The starting design is a 69-residue minibinder that lies along an exposed strand of its target, the nucleotidyltransferase AbiEii toxin of a type IV toxin-antitoxin system.

Target sequence: MSLAERAQALQDEARRLAERLELQSAFPWRAQVIGSALSGLMVERDLDVMFDAPDATATAVLEGLAALAHRVELRSVDFRDERGDRRPTPAITDERFYAVLHTDPWKIDLTFWLHVVERPHVGQAERLRDAPENQRLTILRLKDQCPEVESSDIYAAVLEDGVRTVEELKSAGRPATPPDGRHSL

Starting binder sequence: MRRAYIRVSDHRDRVIADLELPPADRSSLLREAAEIARRHGGRILVALGEADAPEVDALFDRLAAERRR

Structure prediction before any mutation:
Amino acid sequence: MSLAERAQALQDEARRLAERLELQSAFPWRAQVIGSALSGLMVERDLDVMFDAPDATATAVLEGLAALAHRVELRSVDFRDERGDRRPTPAITDERFYAVLHTDPWKIDLTFWLHVVERPHVGQAERLRDAPENQRLTILRLKDQCPEVESSDIYAAVLEDGVRTVEELKSAGRPATPPDGRHSL
Amino acid sequence: MRRAYIRVSDHRDRVIADLELPPADRSSLLREAAEIARRHGGRILVALGEADAPEVDALFDRLAAERRR
Repeated sequence: MSLAERAQALQDEARRLAERLELQSAFPWRAQVIGSALSGLMVERDLDVMFDAPDATATAVLEGLAALAHRVELRSVDFRDERGDRRPTPAITDERFYAVLHTDPWKIDLTFWLHVVERPHVGQAERLRDAPENQRLTILRLKDQCPEVESSDIYAAVLEDGVRTVEELKSAGRPATPPDGRHSL
Repeated sequence: MRRAYIRVSDHRDRVIADLELPPADRSSLLREAAEIARRHGGRILVALGEADAPEVDALFDRLAAERRR
């Protein structure tokens, strides 16, 4: 199976998982799939979803997760309250609740934004979705070969700097991107 | 047969409590975590799989050491 065929199969699987989760019945907030499941540049079973959730509480989020437990077999939950000074990188992220759900075999990242502002995540994923096929294939290859490099750094290297190989990616000298909002692309 | 484990930490990943809960369905265990979150905030790790206590401790230590994505 080619990397392009694998990415398409992962994207189809992510769509079915999102449907199975029934996020709009578990949570009162609008759900938006983002990241590689939206762009189609998938190499791993990671589903990223964001919500505009200005009235969210820790309790409401965890009760919604309890509803998801009826729909997928949750092995673990990592829940974070990132309001105020609780954020690890406050210069880069906004206030949110953040939940990482581990199932077998999917990892599901849920972000509940407390401030309703225009977010770049959908536009960035759509730009990647609509990128030339040769750049998309290069990105898939580099993501597959360099899992330690942040995806957003790979995207910028290919789209902005014309990087095509692992050697070029490593010589480009891009700094590690913090794990916050940009990592979900 | 299946037990739940909950680790409660503050925002600096300092462990406040490690709880072992009696067998219950997964949704009931997550509602218990919701009650803890109402009182404490910060970070809550919940293990719901078929793992023994040492495996859960290793899982929680690994998760606590990782930067979020």

The binder's third strand and flanking loops form backbone hydrogen bonds with target Arg75, Val77, Phe79 and Asp81. Alongside, its first helix rests against target Thr59, Leu65 and Ala66. However plausible they look, all structures and binding effects described here are computed, not measured. Each design is made from, and compared with, the best so far, called the reference. Mutations always refer to the binder.

Design 1 combines p.Ser27Asp, p.Ile44Leu and p.Leu63Tyr, and underperforms the start in silico by a wide margin. Originally, Ser27 in the first helix hydrogen-bonds to target His70, Ile44 in the third strand rests on target Phe79, and Leu63 in the second helix only grazes the target. The mutant cannot be placed reliably, so contacts cannot tell us which mutation is responsible.

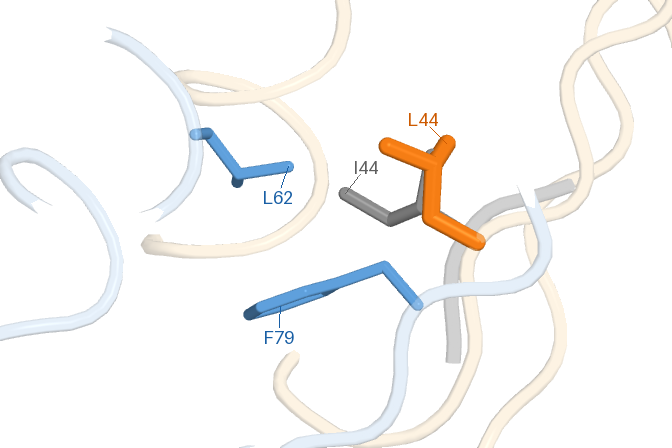
The p.Ile44Leu mutation near target Leu62 and Phe79, with the old side chain gray, the new one orange and target residues blue. Throughout, dashed lines are the polar contacts of just the one model drawn; a bond that most other predictions lack is treated as absent in the text.

Design 2 carries p.Leu45Met and outperforms the start in silico. Both side chains lie against target Asp78 from the third strand. Flexible, unbranched methionine may fit more comfortably, although the unchanged contact offers no explanation. This design becomes the reference.

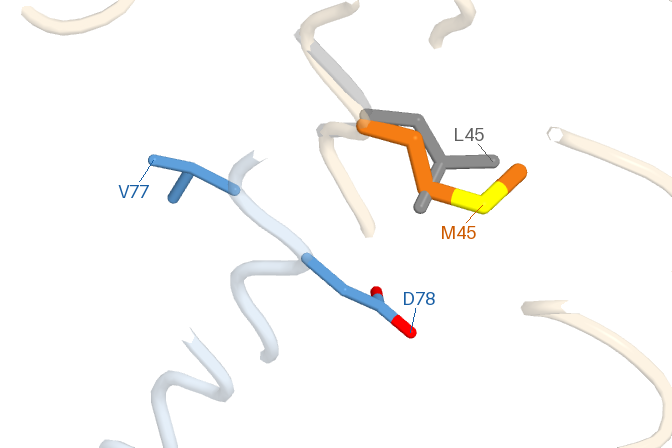
The p.Leu45Met mutation beside target Val77 and Asp78.

Design 3 adds p.Val46Leu, p.Val56Ala and p.Leu63Met, which together outperform the reference in silico. Strand residue Leu46 keeps valine's backbone hydrogen bond to target Val77 and now also nestles against that residue, as suits a longer hydrophobic side chain. In the second helix, Met63 settles onto target Ser76 and Asp78, which leucine only brushed, while position 56 has no stable contact either way. No single mutation can take the credit, and all three are carried forward.

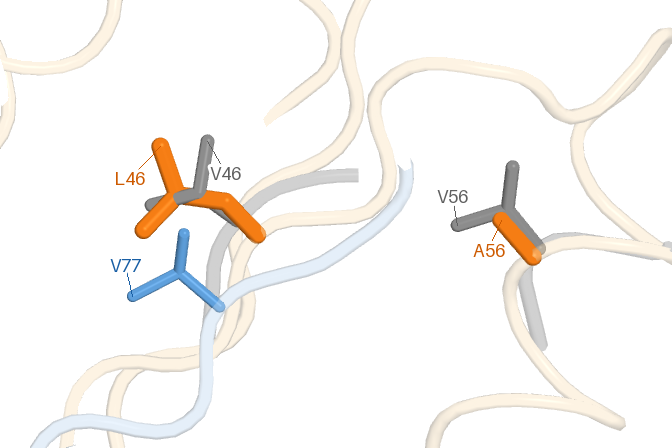
The p.Val46Leu and p.Val56Ala mutations, with target Val77.

Design 4, with p.Leu46Phe, underperforms in silico. The ring preserves the strand's interactions with target Val77 and reaches target Leu62, but the first helix pays a price: binder Leu30, Ala33 and Ala34 lose contacts with target Val77, Leu62 and Thr59, respectively. Phenylalanine probably crowds a space that leucine fits. A new contact must be weighed against those it displaces.

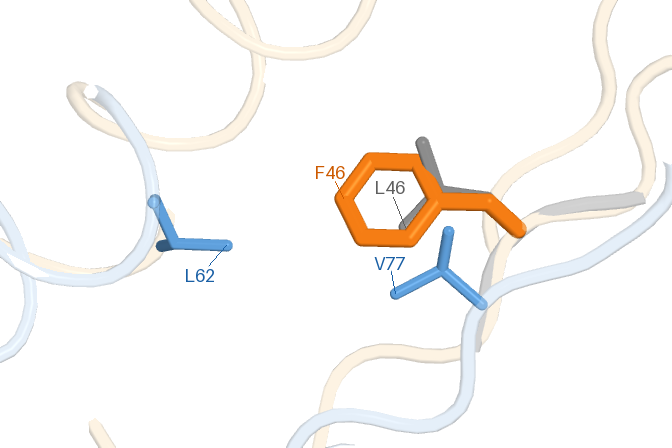
The p.Leu46Phe mutation with target Leu62 and Val77.

Design 5 brings together p.Ser27Thr, p.Leu30Val and p.Arg43Met, and underperforms heavily in silico. Threonine retains serine's contacts. The shorter Val30 on the first helix no longer reaches target Val77, and neutral Met43 on the strand gives up the salt bridge to target Asp78. The binder also shifts position. Lost packing and lost charge pairing are both reasonable explanations.

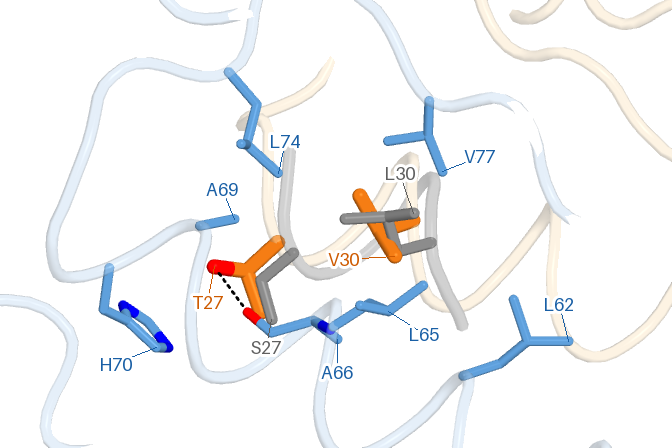
The p.Leu30Val and p.Ser27Thr mutations among target residues including Leu65, Ala66, His70 and Val77.

Design 6 contains p.Arg26Leu, p.Arg67Lys and p.Arg69Asp. In silico, it greatly underperforms the reference. In the first helix, Leu26 cannot reproduce arginine's salt bridge to target Glu73 or its hydrogen bond to the target Leu74 backbone, and neighboring binder Ser27 loses hydrogen bonds too. In the binder's tail, Lys67 still pairs with target Glu150, but Asp69 forfeits the salt bridges to target Asp46, Asp48 and Asp109. An acid may be unwelcome near that acidic cluster, though its effect is not isolated.

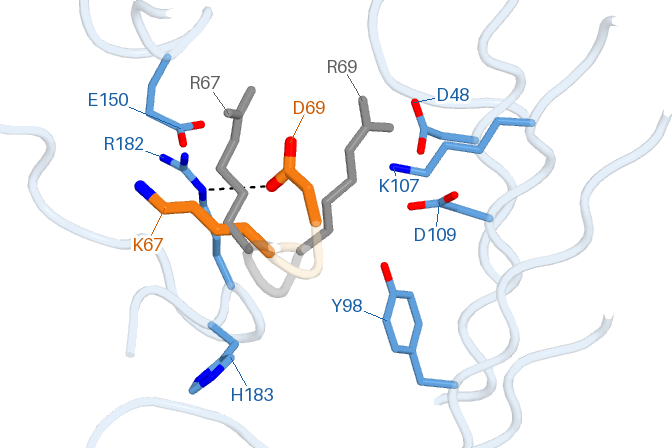
The p.Arg69Asp and p.Arg67Lys mutations, with target residues including Asp48, Tyr98, Asp109 and Glu150.

Design 7 introduces p.Ala47Asp, p.Leu48Met and p.Arg69Lys, and performs about level with the reference in silico. Strand position 47 hardly meets target Arg75 before or after. In the following loop, Met48 keeps the packing against target Leu74 and the backbone bond to target Arg75. Binder Lys69 loses arginine's salt bridges, suggesting that they matter less than their appearance implies. None of these mutations is kept.

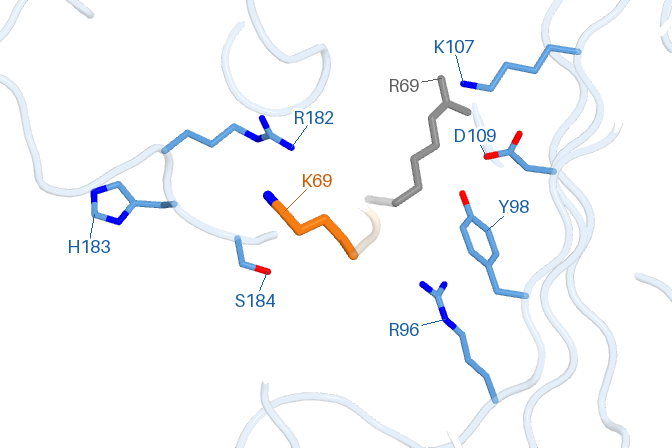
The p.Arg69Lys mutation, with target residues including Arg96, Asp109, Arg182 and His183.

With p.Arg69Gln alone, design 8 roughly matches the reference in silico. Glutamine at the binder's end makes no lasting contact, so the salt bridges to the target's aspartates vanish at little predicted cost. Exposed charge pairs on a mobile tail often contribute little, because water competes for them. The reference retains Arg69.

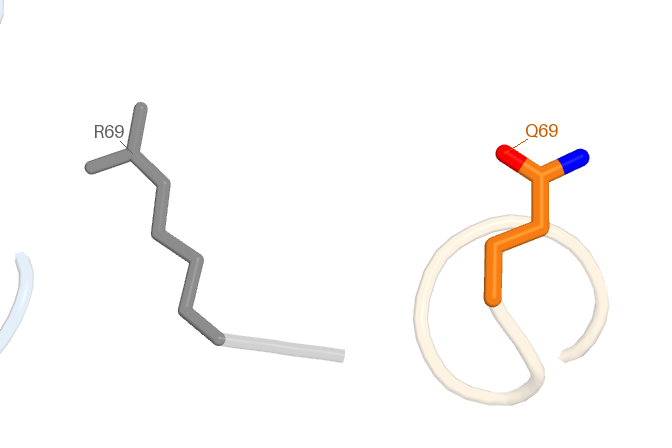
The p.Arg69Gln mutation, with the old binder laid onto the new pose and no target residue near enough to draw.

Design 9 makes the mutation p.Leu48Ala and underperforms in silico. Alanine maintains the loop's backbone bond to target Arg75 but loses the packing against target Leu74 and Arg75, and some tail contacts also disappear. Since methionine is tolerated here in design 7, the likely requirement is a hydrophobic side chain long enough to reach target Leu74.

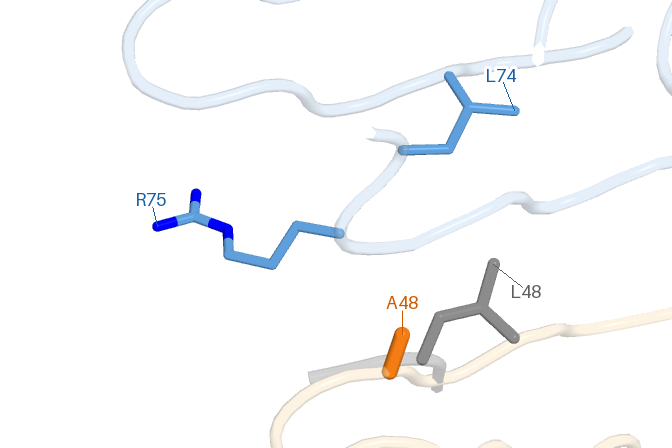
The p.Leu48Ala mutation next to target Leu74 and Arg75.

Design 10, the reversion p.Met63Leu, performs on a par with the reference in silico. Leucine on the second helix only skims target Ser76 and Asp78, so methionine's closer fit appears dispensable. The gain in design 3 therefore more likely comes from its other mutations, of which only Leu46 contacts the target. Met63 stays.

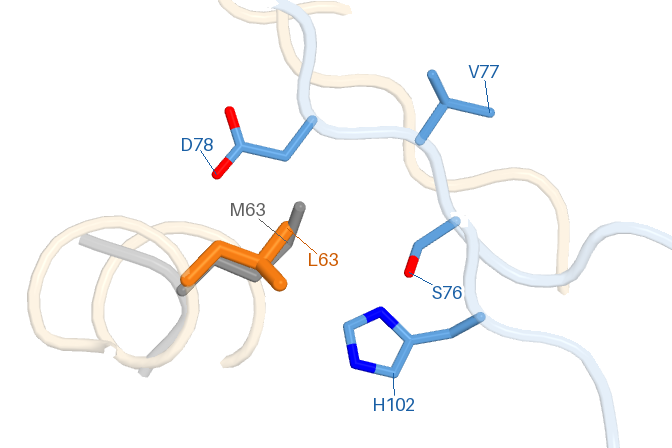
The p.Met63Leu mutation facing target Ser76, Val77, Asp78 and His102.

In design 11, p.Ala37Pro, p.Arg43Tyr and p.Arg68Ile jointly underperform in silico. Binder Pro37 adds contact with target Leu62, but proline tends to distort a helix, and other first-helix contacts are lost. Strand residue Tyr43 exchanges the salt bridge to target Asp78 for contacts with target Glu82 and Arg86. In the tail, Ile68 lets go of target Arg80, Glu82 and Pro88. Any of these changes could contribute.

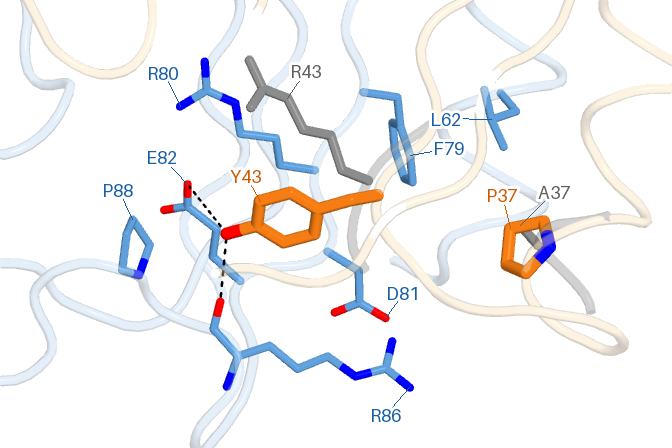
The p.Arg43Tyr and p.Ala37Pro mutations, with target residues including Leu62, Arg80, Glu82 and Arg86.

Design 12 combines p.His11Gln, p.Arg26Lys and p.Leu59Phe, and it underperforms the reference in silico. Loop residue Gln11 still leans on target Arg86, and Phe59 in the second helix makes fuller contact with target Ser76. Binder Lys26 preserves arginine's polar bonds to target Glu73 and Leu74 but not its packing against them, while binder Arg67 releases target Glu150. These modest changes identify no clear cause.

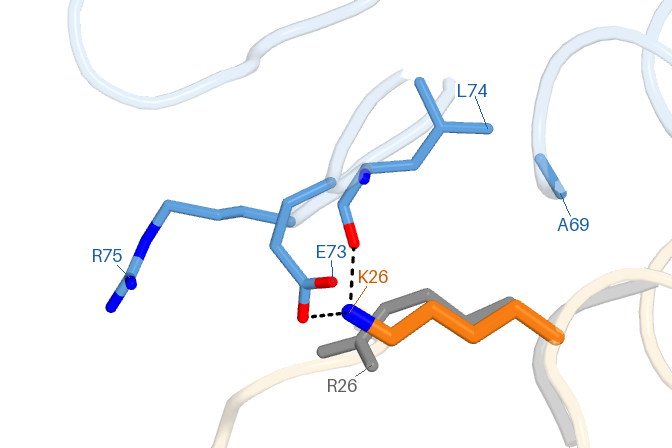
The p.Arg26Lys mutation near target Ala69, Glu73, Leu74 and Arg75.

Design 13, carrying p.Arg26Asn, p.Met45Arg and p.Met63Lys, underperforms in silico. The short, neutral Asn26 of the binder keeps the hydrogen bond to target Leu74 but loses the salt bridge to target Glu73. Binder Lys63 gains hydrogen bonds to target Ser76 and His102. Both it and binder Arg45 touch target Asp78 without forming a salt bridge: placing opposite charges nearby does not guarantee that they pair.

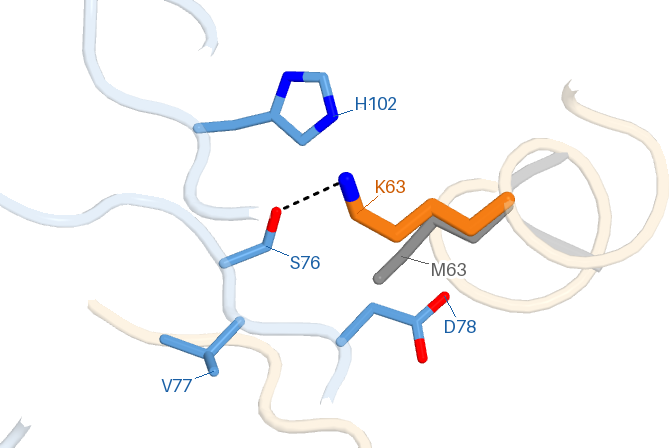
The p.Met63Lys mutation with target Ser76, Val77, Asp78 and His102.

Design 14 groups p.Met45Arg, p.Asp57Pro and p.Met63Leu, and underperforms severely in silico. The binder shifts, its Arg45 loses hold of target Asp78, and its Leu48 parts from target Leu74 and Arg75. Leu63 alone is about neutral in design 10, which points toward the other mutations. Position 57 has no stable target contact, but proline there could disrupt the second helix and disturb the interface indirectly.

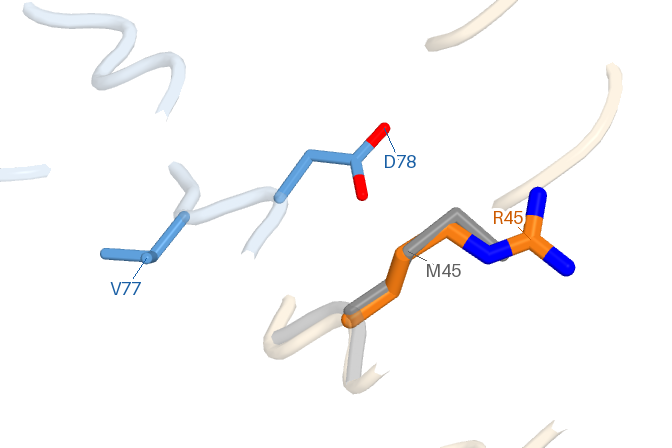
The p.Met45Arg mutation beside target Val77 and Asp78.

Design 15 has p.His11Asp and comes out about even with the reference in silico. Either loop residue rests against target Arg86, and the added negative charge produces no salt bridge. The mutation is not retained.

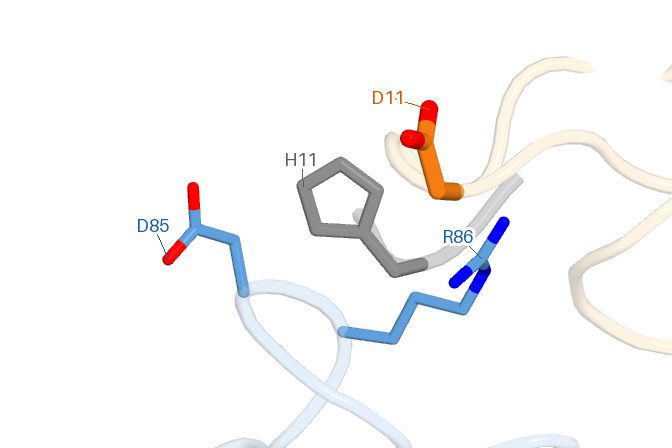
The p.His11Asp mutation near target Asp85 and Arg86.

Design 16 introduces p.Ala4Val, p.Leu21Phe and p.Leu30Trp, and outperforms the reference in silico. On the first helix, Trp30 keeps leucine's contacts with target Leu65 and Ala66, gives up Val77, and spreads onto Leu62 and Ala69. Its broad ring plausibly suits this nonpolar face of the target helix. Binder Ala37 gains contact with target Leu62, and binder Asp13 and Glu66 pair with target Arg80 and Lys107, although binder Arg26 loses its bonds to target Glu73 and Leu74. Positions 4 and 21, on the first and second strands, make no stable target contact but may alter internal packing, so tryptophan cannot be credited alone. All three mutations are kept.

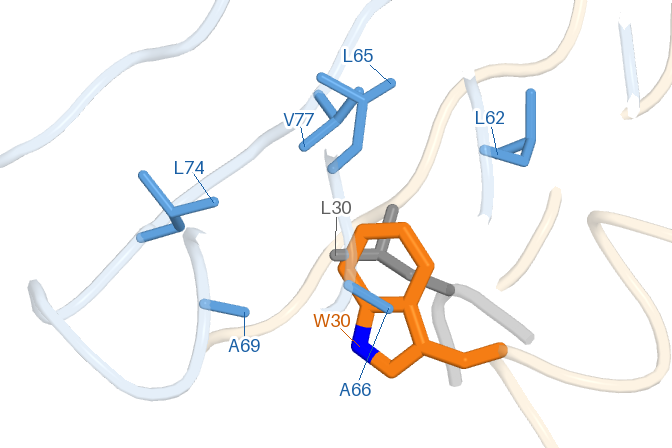
The p.Leu30Trp mutation among target Leu62, Leu65, Ala66, Ala69, Leu74 and Val77.

Design 16 is the best overall and far outperforms the start in silico, with a confidently predicted interface. It carries p.Ala4Val, p.Leu21Phe, p.Leu30Trp, p.Leu45Met, p.Val46Leu, p.Val56Ala and p.Leu63Met.

Final binder sequence: MRRVYIRVSDHRDRVIADLEFPPADRSSLWREAAEIARRHGGRIMLALGEADAPEADALFDRMAAERRR

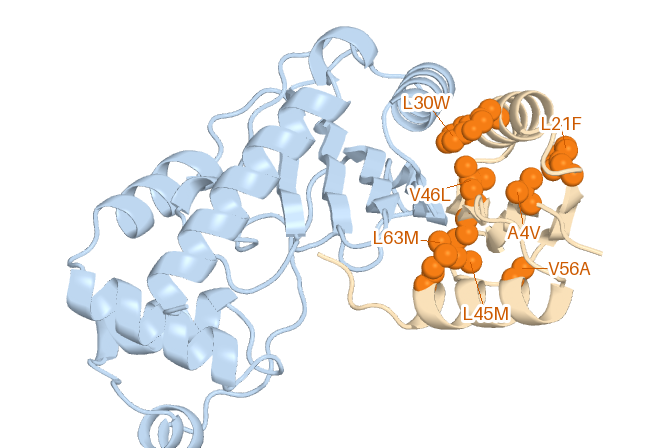
The whole final complex, with the target pale blue, the binder pale orange and side chains that differ from the start as orange spheres.

For this target, the predictions favor a binder strand paired with the backbone from target Arg75 to Asp81 and supported by well-sized hydrophobic side chains. On the binder, that means methionine at 45, leucine rather than phenylalanine at 46, and leucine or methionine at 48, with Ile44 covering target Phe79. They also favor a large nonpolar residue at 30 against the target helix and arginine at 43 opposite target Asp78, though this evidence comes from combined mutations. Replacing binder Arg26 accompanies poorer results, yet the best design does without its salt bridge. Binder positions 11, 63 and 69 tolerate some change. The predictions argue against overfilling position 46 or trimming 48 and, less certainly, against shrinking 30, placing arginine at 45 or putting proline into either helix.